# A nanobody against a LuxR-type helix-turn-helix domain

A histidine on a helix, flanked in sequence by leucines, marked the site that this nanobody covered. The target was an HTH LuxR-type domain-containing protein from Anaerolineae, and the sequence used may represent just one of its domains. All structures and binding effects described here were computed, with no experimental measurement behind them.

Target sequence: MSNSKTDTKIQMKLHLTPRQRQCLHLTARGLTAKATALHLGISERMVRMHLEGARLRLTAGSTAQAIYLATKMGII

Starting nanobody: EVQLQASGGGLVQAGGSLRLSCAASRSISDFIVMGWYRQAPGKQRELVASIISGGITNYPDSVKGRFAISRDNAENTVYLQMNSLKPEDTAVYYCNTLDSSANRFWGQGTQVTVSS

This is the structural model for those sequences.
Amino acid sequence: MSNSKTDTKIQMKLHLTPRQRQCLHLTARGLTAKATALHLGISERMVRMHLEGARLRLTAGSTAQAIYLATKMGII
Amino acid sequence: EVQLQASGGGLVQAGGSLRLSCAASRSISDFIVMGWYRQAPGKQRELVASIISGGITNYPDSVKGRFAISRDNAENTVYLQMNSLKPEDTAVYYCNTLDSSANRFWGQGTQVTVSS
Repeated sequence: MSNSKTDTKIQMKLHLTPRQRQCLHLTARGLTAKATALHLGISERMVRMHLEGARLRLTAGSTAQAIYLATKMGII
Repeated sequence: EVQLQASGGGLVQAGGSLRLSCAASRSISDFIVMGWYRQAPGKQRELVASIISGGITNYPDSVKGRFAISRDNAENTVYLQMNSLKPEDTAVYYCNTLDSSANRFWGQGTQVTVSS
């Protein structure tokens, strides 16, 4: 059991890494991959890799679906 | 075209503070991302602070809690407050912006030297 009581309804192993969460959150706020990369101090390729990882973890077919799911689950 | 003028560097003893300024030649309200980078001799340039138009900031662990980025739209200026300075903070500091048209702009560097 890796999380606090506030995460009880997600009791699955569906955790985004800190970078995956950051990239997905900034994308949800409307930043492009380029703007996200600049803000986080990483390459654009790295941003795209983190977004792909987030999609896989959420079983989402697109970044838009990943944002929707993550927002509904309260993890961004 | 945007010109960025970084200033405020200097020599300071460890534990001291400095405030860097980055003045822009046009309104900073059009910038999506504004940030400060530093480069020490022989090292790659690294991000030390960033702020987006919505106010979210980002700092690497090496400066978190000691550095604070802010902006003043009326003065068209982005600031970096640097507290509890350490010799390892010695570097040339550069400001950088990304505007709403995805154009990136870099300022000239300002030297910060922290003596022990």

Residues are numbered sequentially along each chain, without an antibody numbering scheme. In the starting model, the target's H39 lay against binder residues V33 in CDR1 and S50, I52 and N58 in CDR2. CDR3 met the target's K34, A35 and L38, while framework residues Y37 and L47 reached the stretch from L38 to G41. Each round mutated the template, meaning the best design up to that point, and was compared with it.

## 1. Positions 56 and 98

Mutating I to R at position 56 and L to R at position 98 greatly reduced predicted binding. In the template, I56 in CDR2 rested on the target's R29, and L98 in CDR3 on K34, A35 and L38. The variant had no reliable pose. Both arginines may have brought positive charge too near basic target residues, though their effects were not separated. The template was kept.

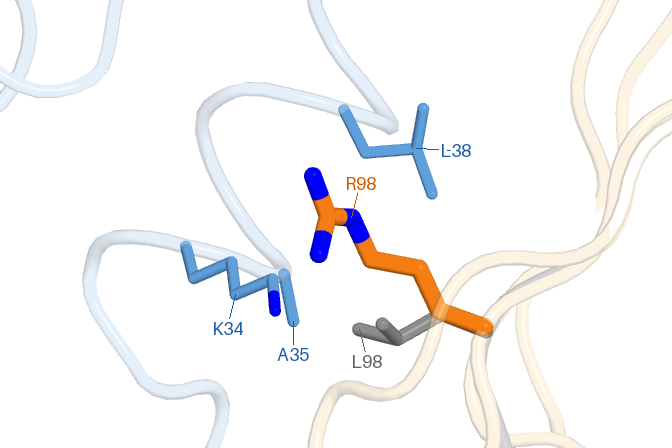
L to R at position 98, laid onto the template's pose near K34, A35 and L38, with the old side chain gray, the new one orange and target residues blue. Dashes in these pictures mark polar contacts in a single prediction; the text goes by what most predictions agree on, which may be fewer bonds.

## 2. Position 54

With G to Y at position 54, predicted binding was improved. This CDR2 glycine had only grazed the target's R29, whereas tyrosine hydrogen-bonded to its backbone. The binder's I56 lost its packing on R29, but adding a side chain able to reach the target apparently outweighed that loss. This variant became the template.

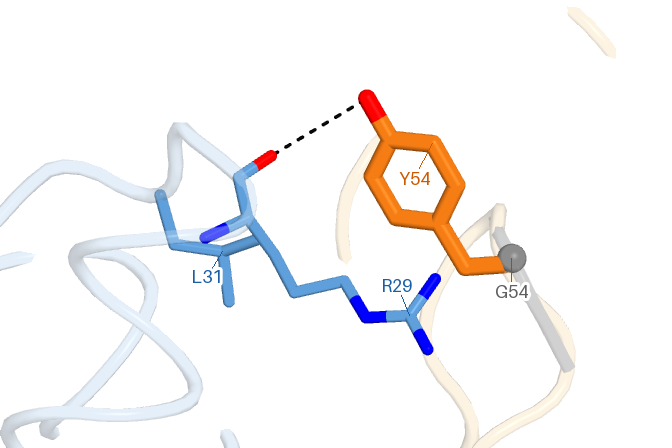
G to Y at position 54, with target residues R29 and L31.

## 3. Positions 50, 58, 98 and 104

The combination of S to I at position 50, N to A at position 58, L to R at position 98 and R to T at position 104 was strongly disfavored by the calculation. S50 and N58 had hydrogen-bonded to the target's H39, the latter through the histidine's backbone, while L98 and R104 lay against L38. No dependable pose emerged. Isoleucine and alanine side chains cannot make those bonds, but no single mutation could be blamed. All were discarded.

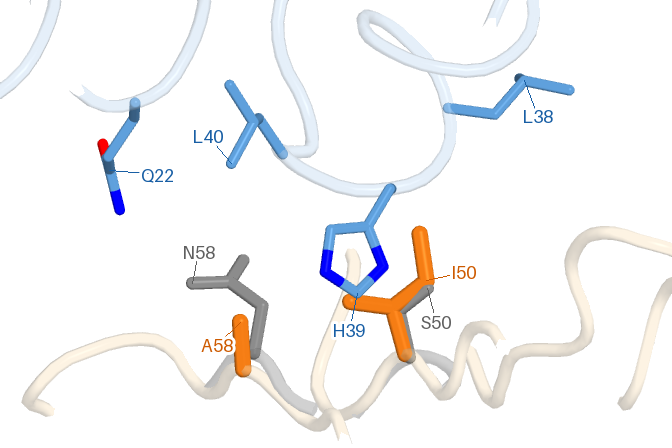
N to A at position 58 and S to I at position 50, laid onto the template's pose near target Q22, L38, H39 and L40.

## 4. Positions 50 and 102

Predicted binding was much weaker after S to D at position 50 and A to L at position 102. S50 had bonded to the target's H39, and the backbone of A102, in CDR3, to K34. The variant could not be placed with confidence. Aspartate may have been a poor substitute for a small neutral hydroxyl, although the leucine could also have contributed. The template stood.

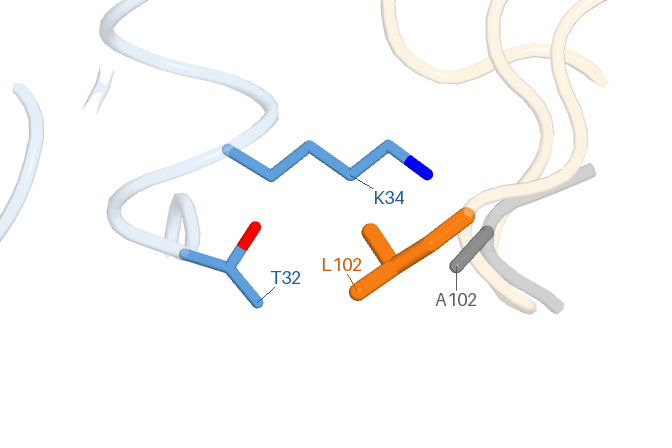
A to L at position 102, laid onto the template's pose near target T32 and K34.

## 5. Positions 102 and 104

A variant with A to D at position 102 and R to Q at position 104 was predicted to bind better. D102 kept the backbone hydrogen bond to the target's K34, added a hydrogen bond to T32 and packed against both. Q104 lay on L38, as arginine had. In the framework, Y37 gained packing and a hydrogen bond with the target's L38, and L47 took up a contact with L40 that N58 lost.

The bond to T32 and the lower positive charge near K34 were both plausible causes. The two mutations entered the template together.

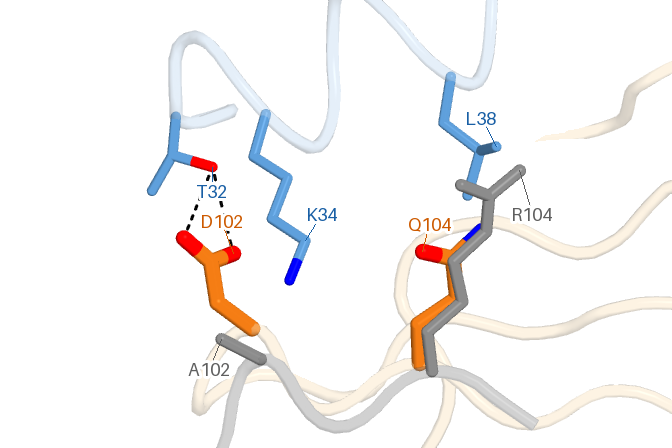
A to D at position 102 and R to Q at position 104, with target T32, K34 and L38.

## 6. Positions 33 and 52

Changing V to F at position 33 and I to Y at position 52 made predicted binding far weaker. V33 had fitted against the target's A35, L38 and H39, and I52 against L31 and H39. With aromatic rings at both positions, the model found no convincing pose, perhaps because the space around the histidine was too tight. Neither mutation was retained.

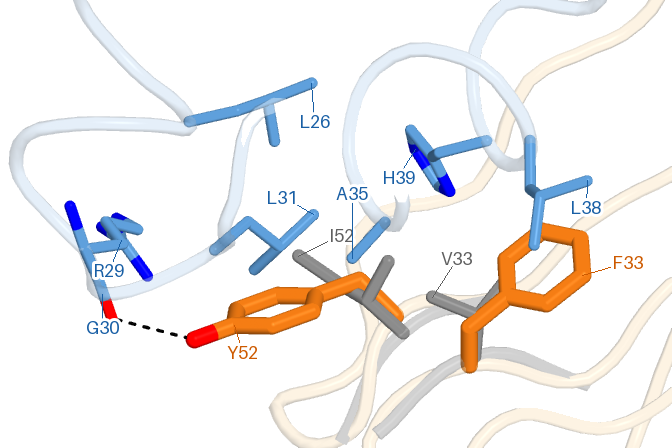
I to Y at position 52 and V to F at position 33, with target residues including L31, A35, L38 and H39.

## 7. Positions 54 and 102

Predicted binding was reduced by Y to Q at position 54 together with D to I at position 102. Q54 preserved tyrosine's packing and hydrogen bond with the target's R29. I102 still packed on K34 and bonded to it through the backbone, but lost all contact with T32. This suggested that the polar group at 102 mattered, without excluding a cost for removing the ring at 54. The template was left as it was.

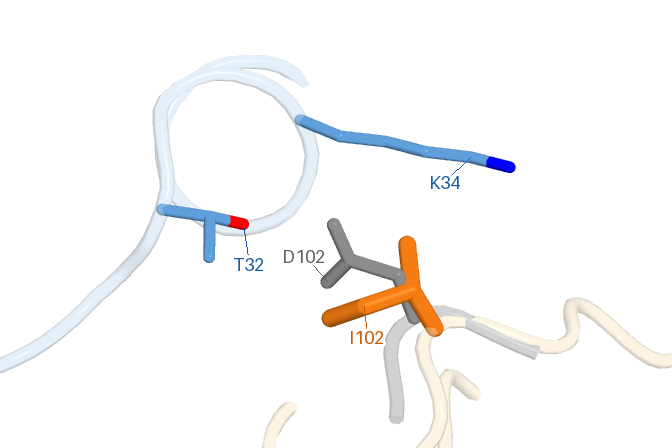
D to I at position 102, with target T32 and K34.

## 8. Position 96

The calculation favored N to V at position 96. Both side chains at this CDR3 position packed on the target's L38, and the binder's Q104 now also touched K34. Valine probably suited the leucine better because it presented hydrocarbon where asparagine had presented a polar amide. V96 was carried forward.

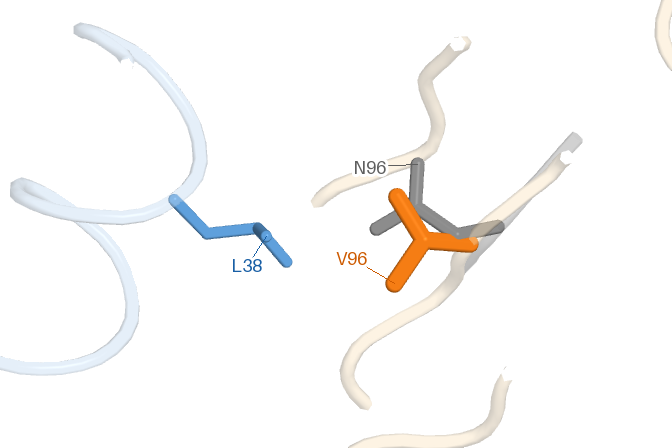
N to V at position 96, with target L38.

## 9. Position 50

On its own, S to L at position 50 sharply reduced predicted binding. Serine had both packed against the target's H39 and hydrogen-bonded to it, and the leucine variant had no trustworthy pose. The lost hydroxyl, the added bulk or both could have been responsible, but here the damage was traceable to this position alone. Serine stayed.

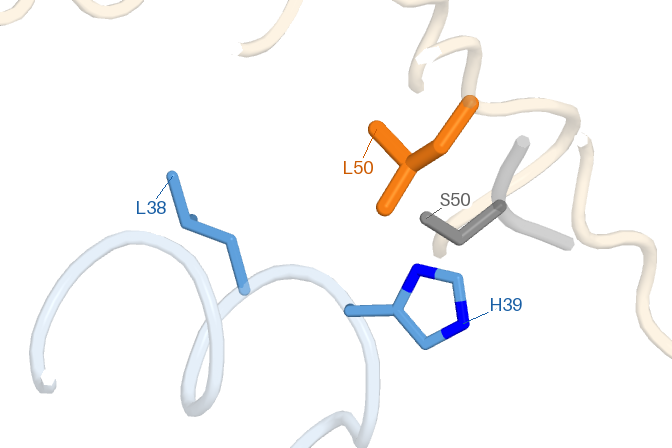
S to L at position 50, with target L38 and H39.

## 10. Positions 52 and 58

The nanobody was predicted to bind much worse with I to R at position 52 and N to S at position 58. I52 had lain against the target's L31 and H39, and N58 had bonded to the H39 backbone. The resulting pose was too uncertain to interpret. Arginine may have fitted badly into a largely nonpolar contact, and serine may have been too short to replace asparagine. Both were dropped.

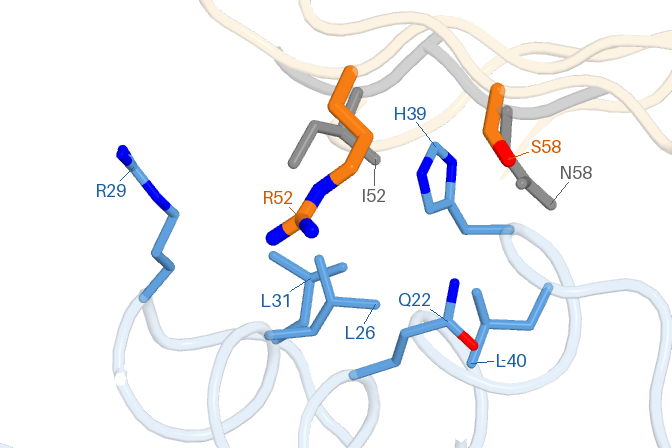
I to R at position 52 and N to S at position 58, laid onto the template's pose near target residues including R29, L31, H39 and L40.

## 11. Position 56

After I to L at position 56, predicted binding was essentially unchanged. Isoleucine had packed on the target's R29 in this template, while leucine only brushed L26 and H39. The binder's Y54 also lost its hydrogen bond to the R29 backbone. Neither contact therefore seemed essential, and the template kept isoleucine.

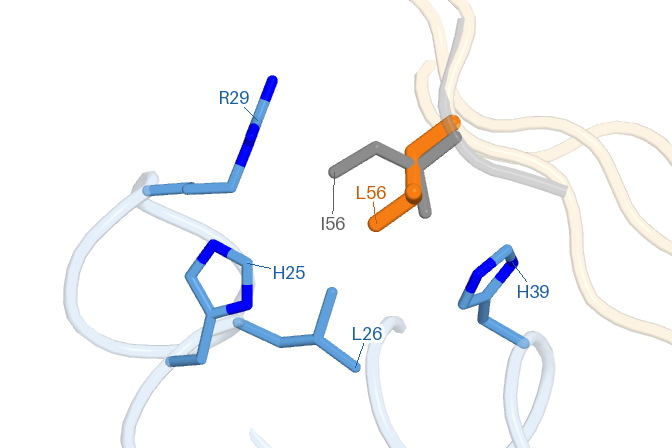
I to L at position 56, with target H25, L26, R29 and H39.

## 12. Positions 31 and 58

F to M at position 31 with N to E at position 58 left predicted binding about the same. Position 31, in CDR1, made no lasting target contact in either form. E58 gave up the bond to the target's H39 backbone, but formed a salt bridge with R19, hydrogen-bonded to Q22 and packed on H39 and L40. The binder's Q104 lost touch with K34. The gains may simply have balanced the losses, and the variant was not adopted.

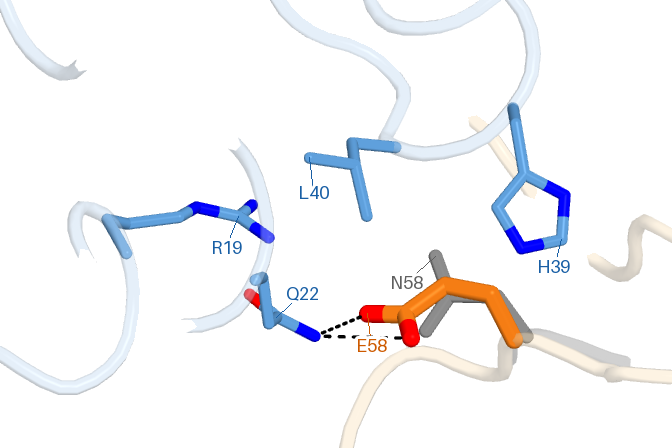
N to E at position 58, with target R19, Q22, H39 and L40.

## 13. Positions 50, 54, 98 and 104

Predicted binding was greatly reduced by S to Y at position 50, Y to K at position 54, L to N at position 98 and Q to R at position 104. These positions had contacted the target's H39, R29 and the patch formed by K34, A35 and L38. No credible pose remained. Replacing S50 might have been enough, given round 9, but the variant also added positive charge and lost a hydrophobic side chain. It was set aside.

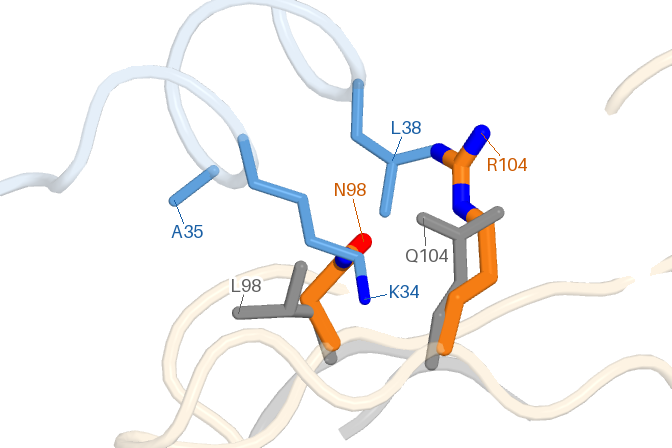
Q to R at position 104 and L to N at position 98, laid onto the template's pose near target K34, A35 and L38.

## 14. Positions 50 and 104

The calculation strongly disfavored S to V at position 50 paired with Q to T at position 104. V50 still packed on the target's H39 but could not hydrogen-bond to it, and the binder's V33 lost contact with the histidine. The shorter T104 scarcely reached K34 and L38. Packing alone appeared not to replace serine's hydroxyl, although threonine may have shared the blame. The template was retained.

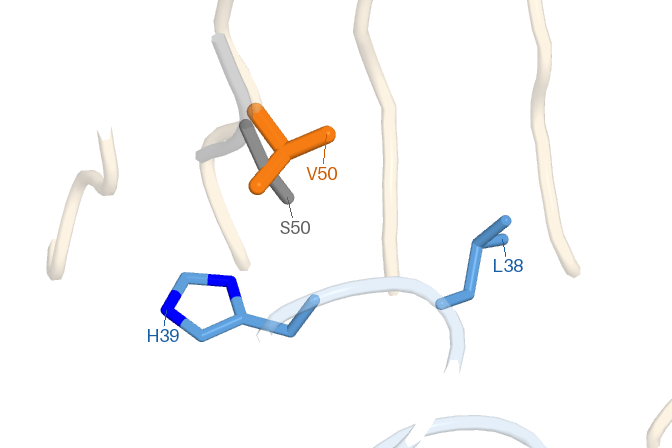
S to V at position 50, with target L38 and H39.

## 15. Positions 52, 56, 58 and 102

Predicted binding was stronger with I to L at position 52, I to E at position 56, N to E at position 58 and D to E at position 102. L52 preserved the packing on the target's L31 and H39, and E102 the contacts with T32 and K34. E56 traded packing on R29 for a hydrogen bond to H25, while E58 engaged R19, Q22, H39 and L40 as in round 12. Elsewhere, the binder's I32 lost contact with L31, L98 with L38, and Y54 lost its bond to the R29 backbone.

Extra negative charge plausibly complemented this basic surface, but no mutation could be credited individually, and E58 had brought no evident gain earlier. The whole set passed into the template.

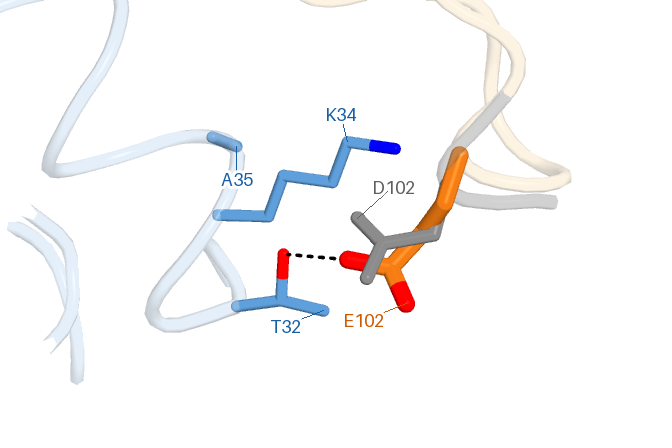
D to E at position 102, with target T32, K34 and A35.

## 16. Position 58

E to Y at position 58 made little difference to predicted binding. Tyrosine replaced the salt bridge to the target's R19 with a hydrogen bond and lost the bond to Q22, while still packing on H39 and L40. A negative charge was apparently not required here. Glutamate remained in the template.

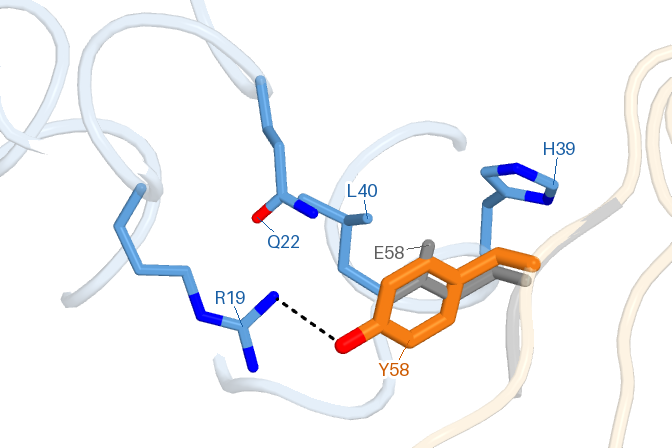
E to Y at position 58, with target R19, Q22, H39 and L40.

## 17. Position 54

With Y to F at position 54, predicted binding was practically unchanged. Phenylalanine kept the packing on the target's R29 and also touched L31. The binder's I32 regained L31, and E56 added packing on H25 and a salt bridge with R29, yet these contacts brought no clear benefit. The hydroxyl seemed dispensable in this template, which nonetheless kept tyrosine.

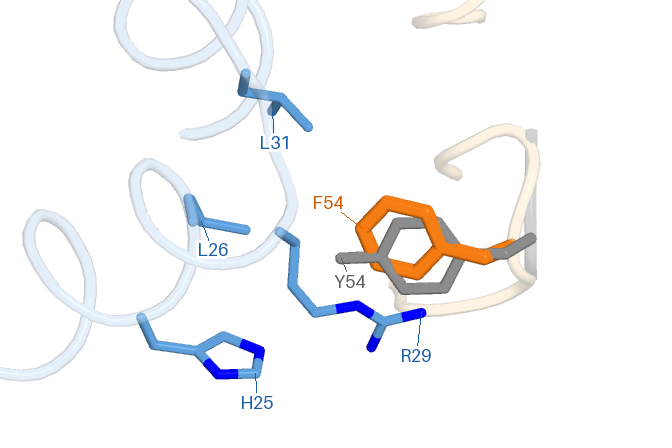
Y to F at position 54, with target H25, L26, R29 and L31.

## What the predictions favored

The best design was that of round 15, which had a confidently modelled interface and was predicted to bind far better than the start. It differed from the start by L52, Y54, E56, E58, V96, E102 and Q104.

Final nanobody: EVQLQASGGGLVQAGGSLRLSCAASRSISDFIVMGWYRQAPGKQRELVASILSYGETEYPDSVKGRFAISRDNAENTVYLQMNSLKPEDTAVYYCVTLDSSENQFWGQGTQVTVSS

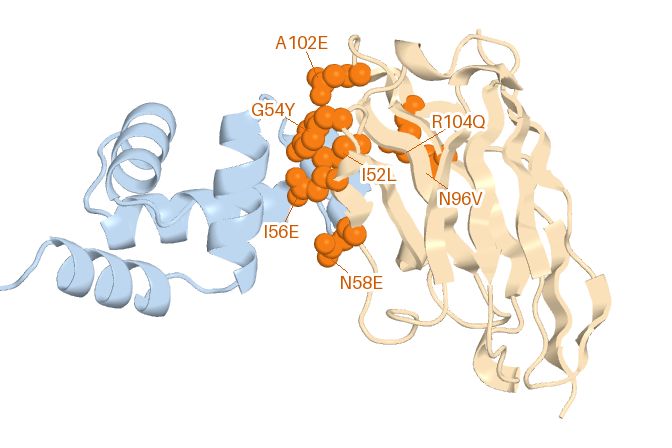
The final complex, with the target pale blue, the binder pale orange and side chains that differ from the start as orange spheres.

Around the target's H39, the predictions favored a small hydrogen-bonding serine at binder position 50, with aliphatic side chains at 33 and 52. Beside L38 they favored valine over asparagine at 96, supported by framework Y37, with L47 against L40 and G41. Leucine at 98 covered K34 and A35, and glutamine at 104 reached L38.

The polar parts of the site allowed more choice. An aromatic ring at binder position 54 suited the target's R29, and either aspartate or glutamate at 102 engaged T32 and K34. Glutamate at 56 reached H25, while position 58 accepted asparagine, glutamate or tyrosine.

The clearest change to avoid was replacing S50, since every variant that did so was predicted to bind far worse. On evidence from combined mutations only, the predictions also argued against aromatic bulk at 33 and 52, charged or polar replacements for L98, and added positive charge facing this already basic surface.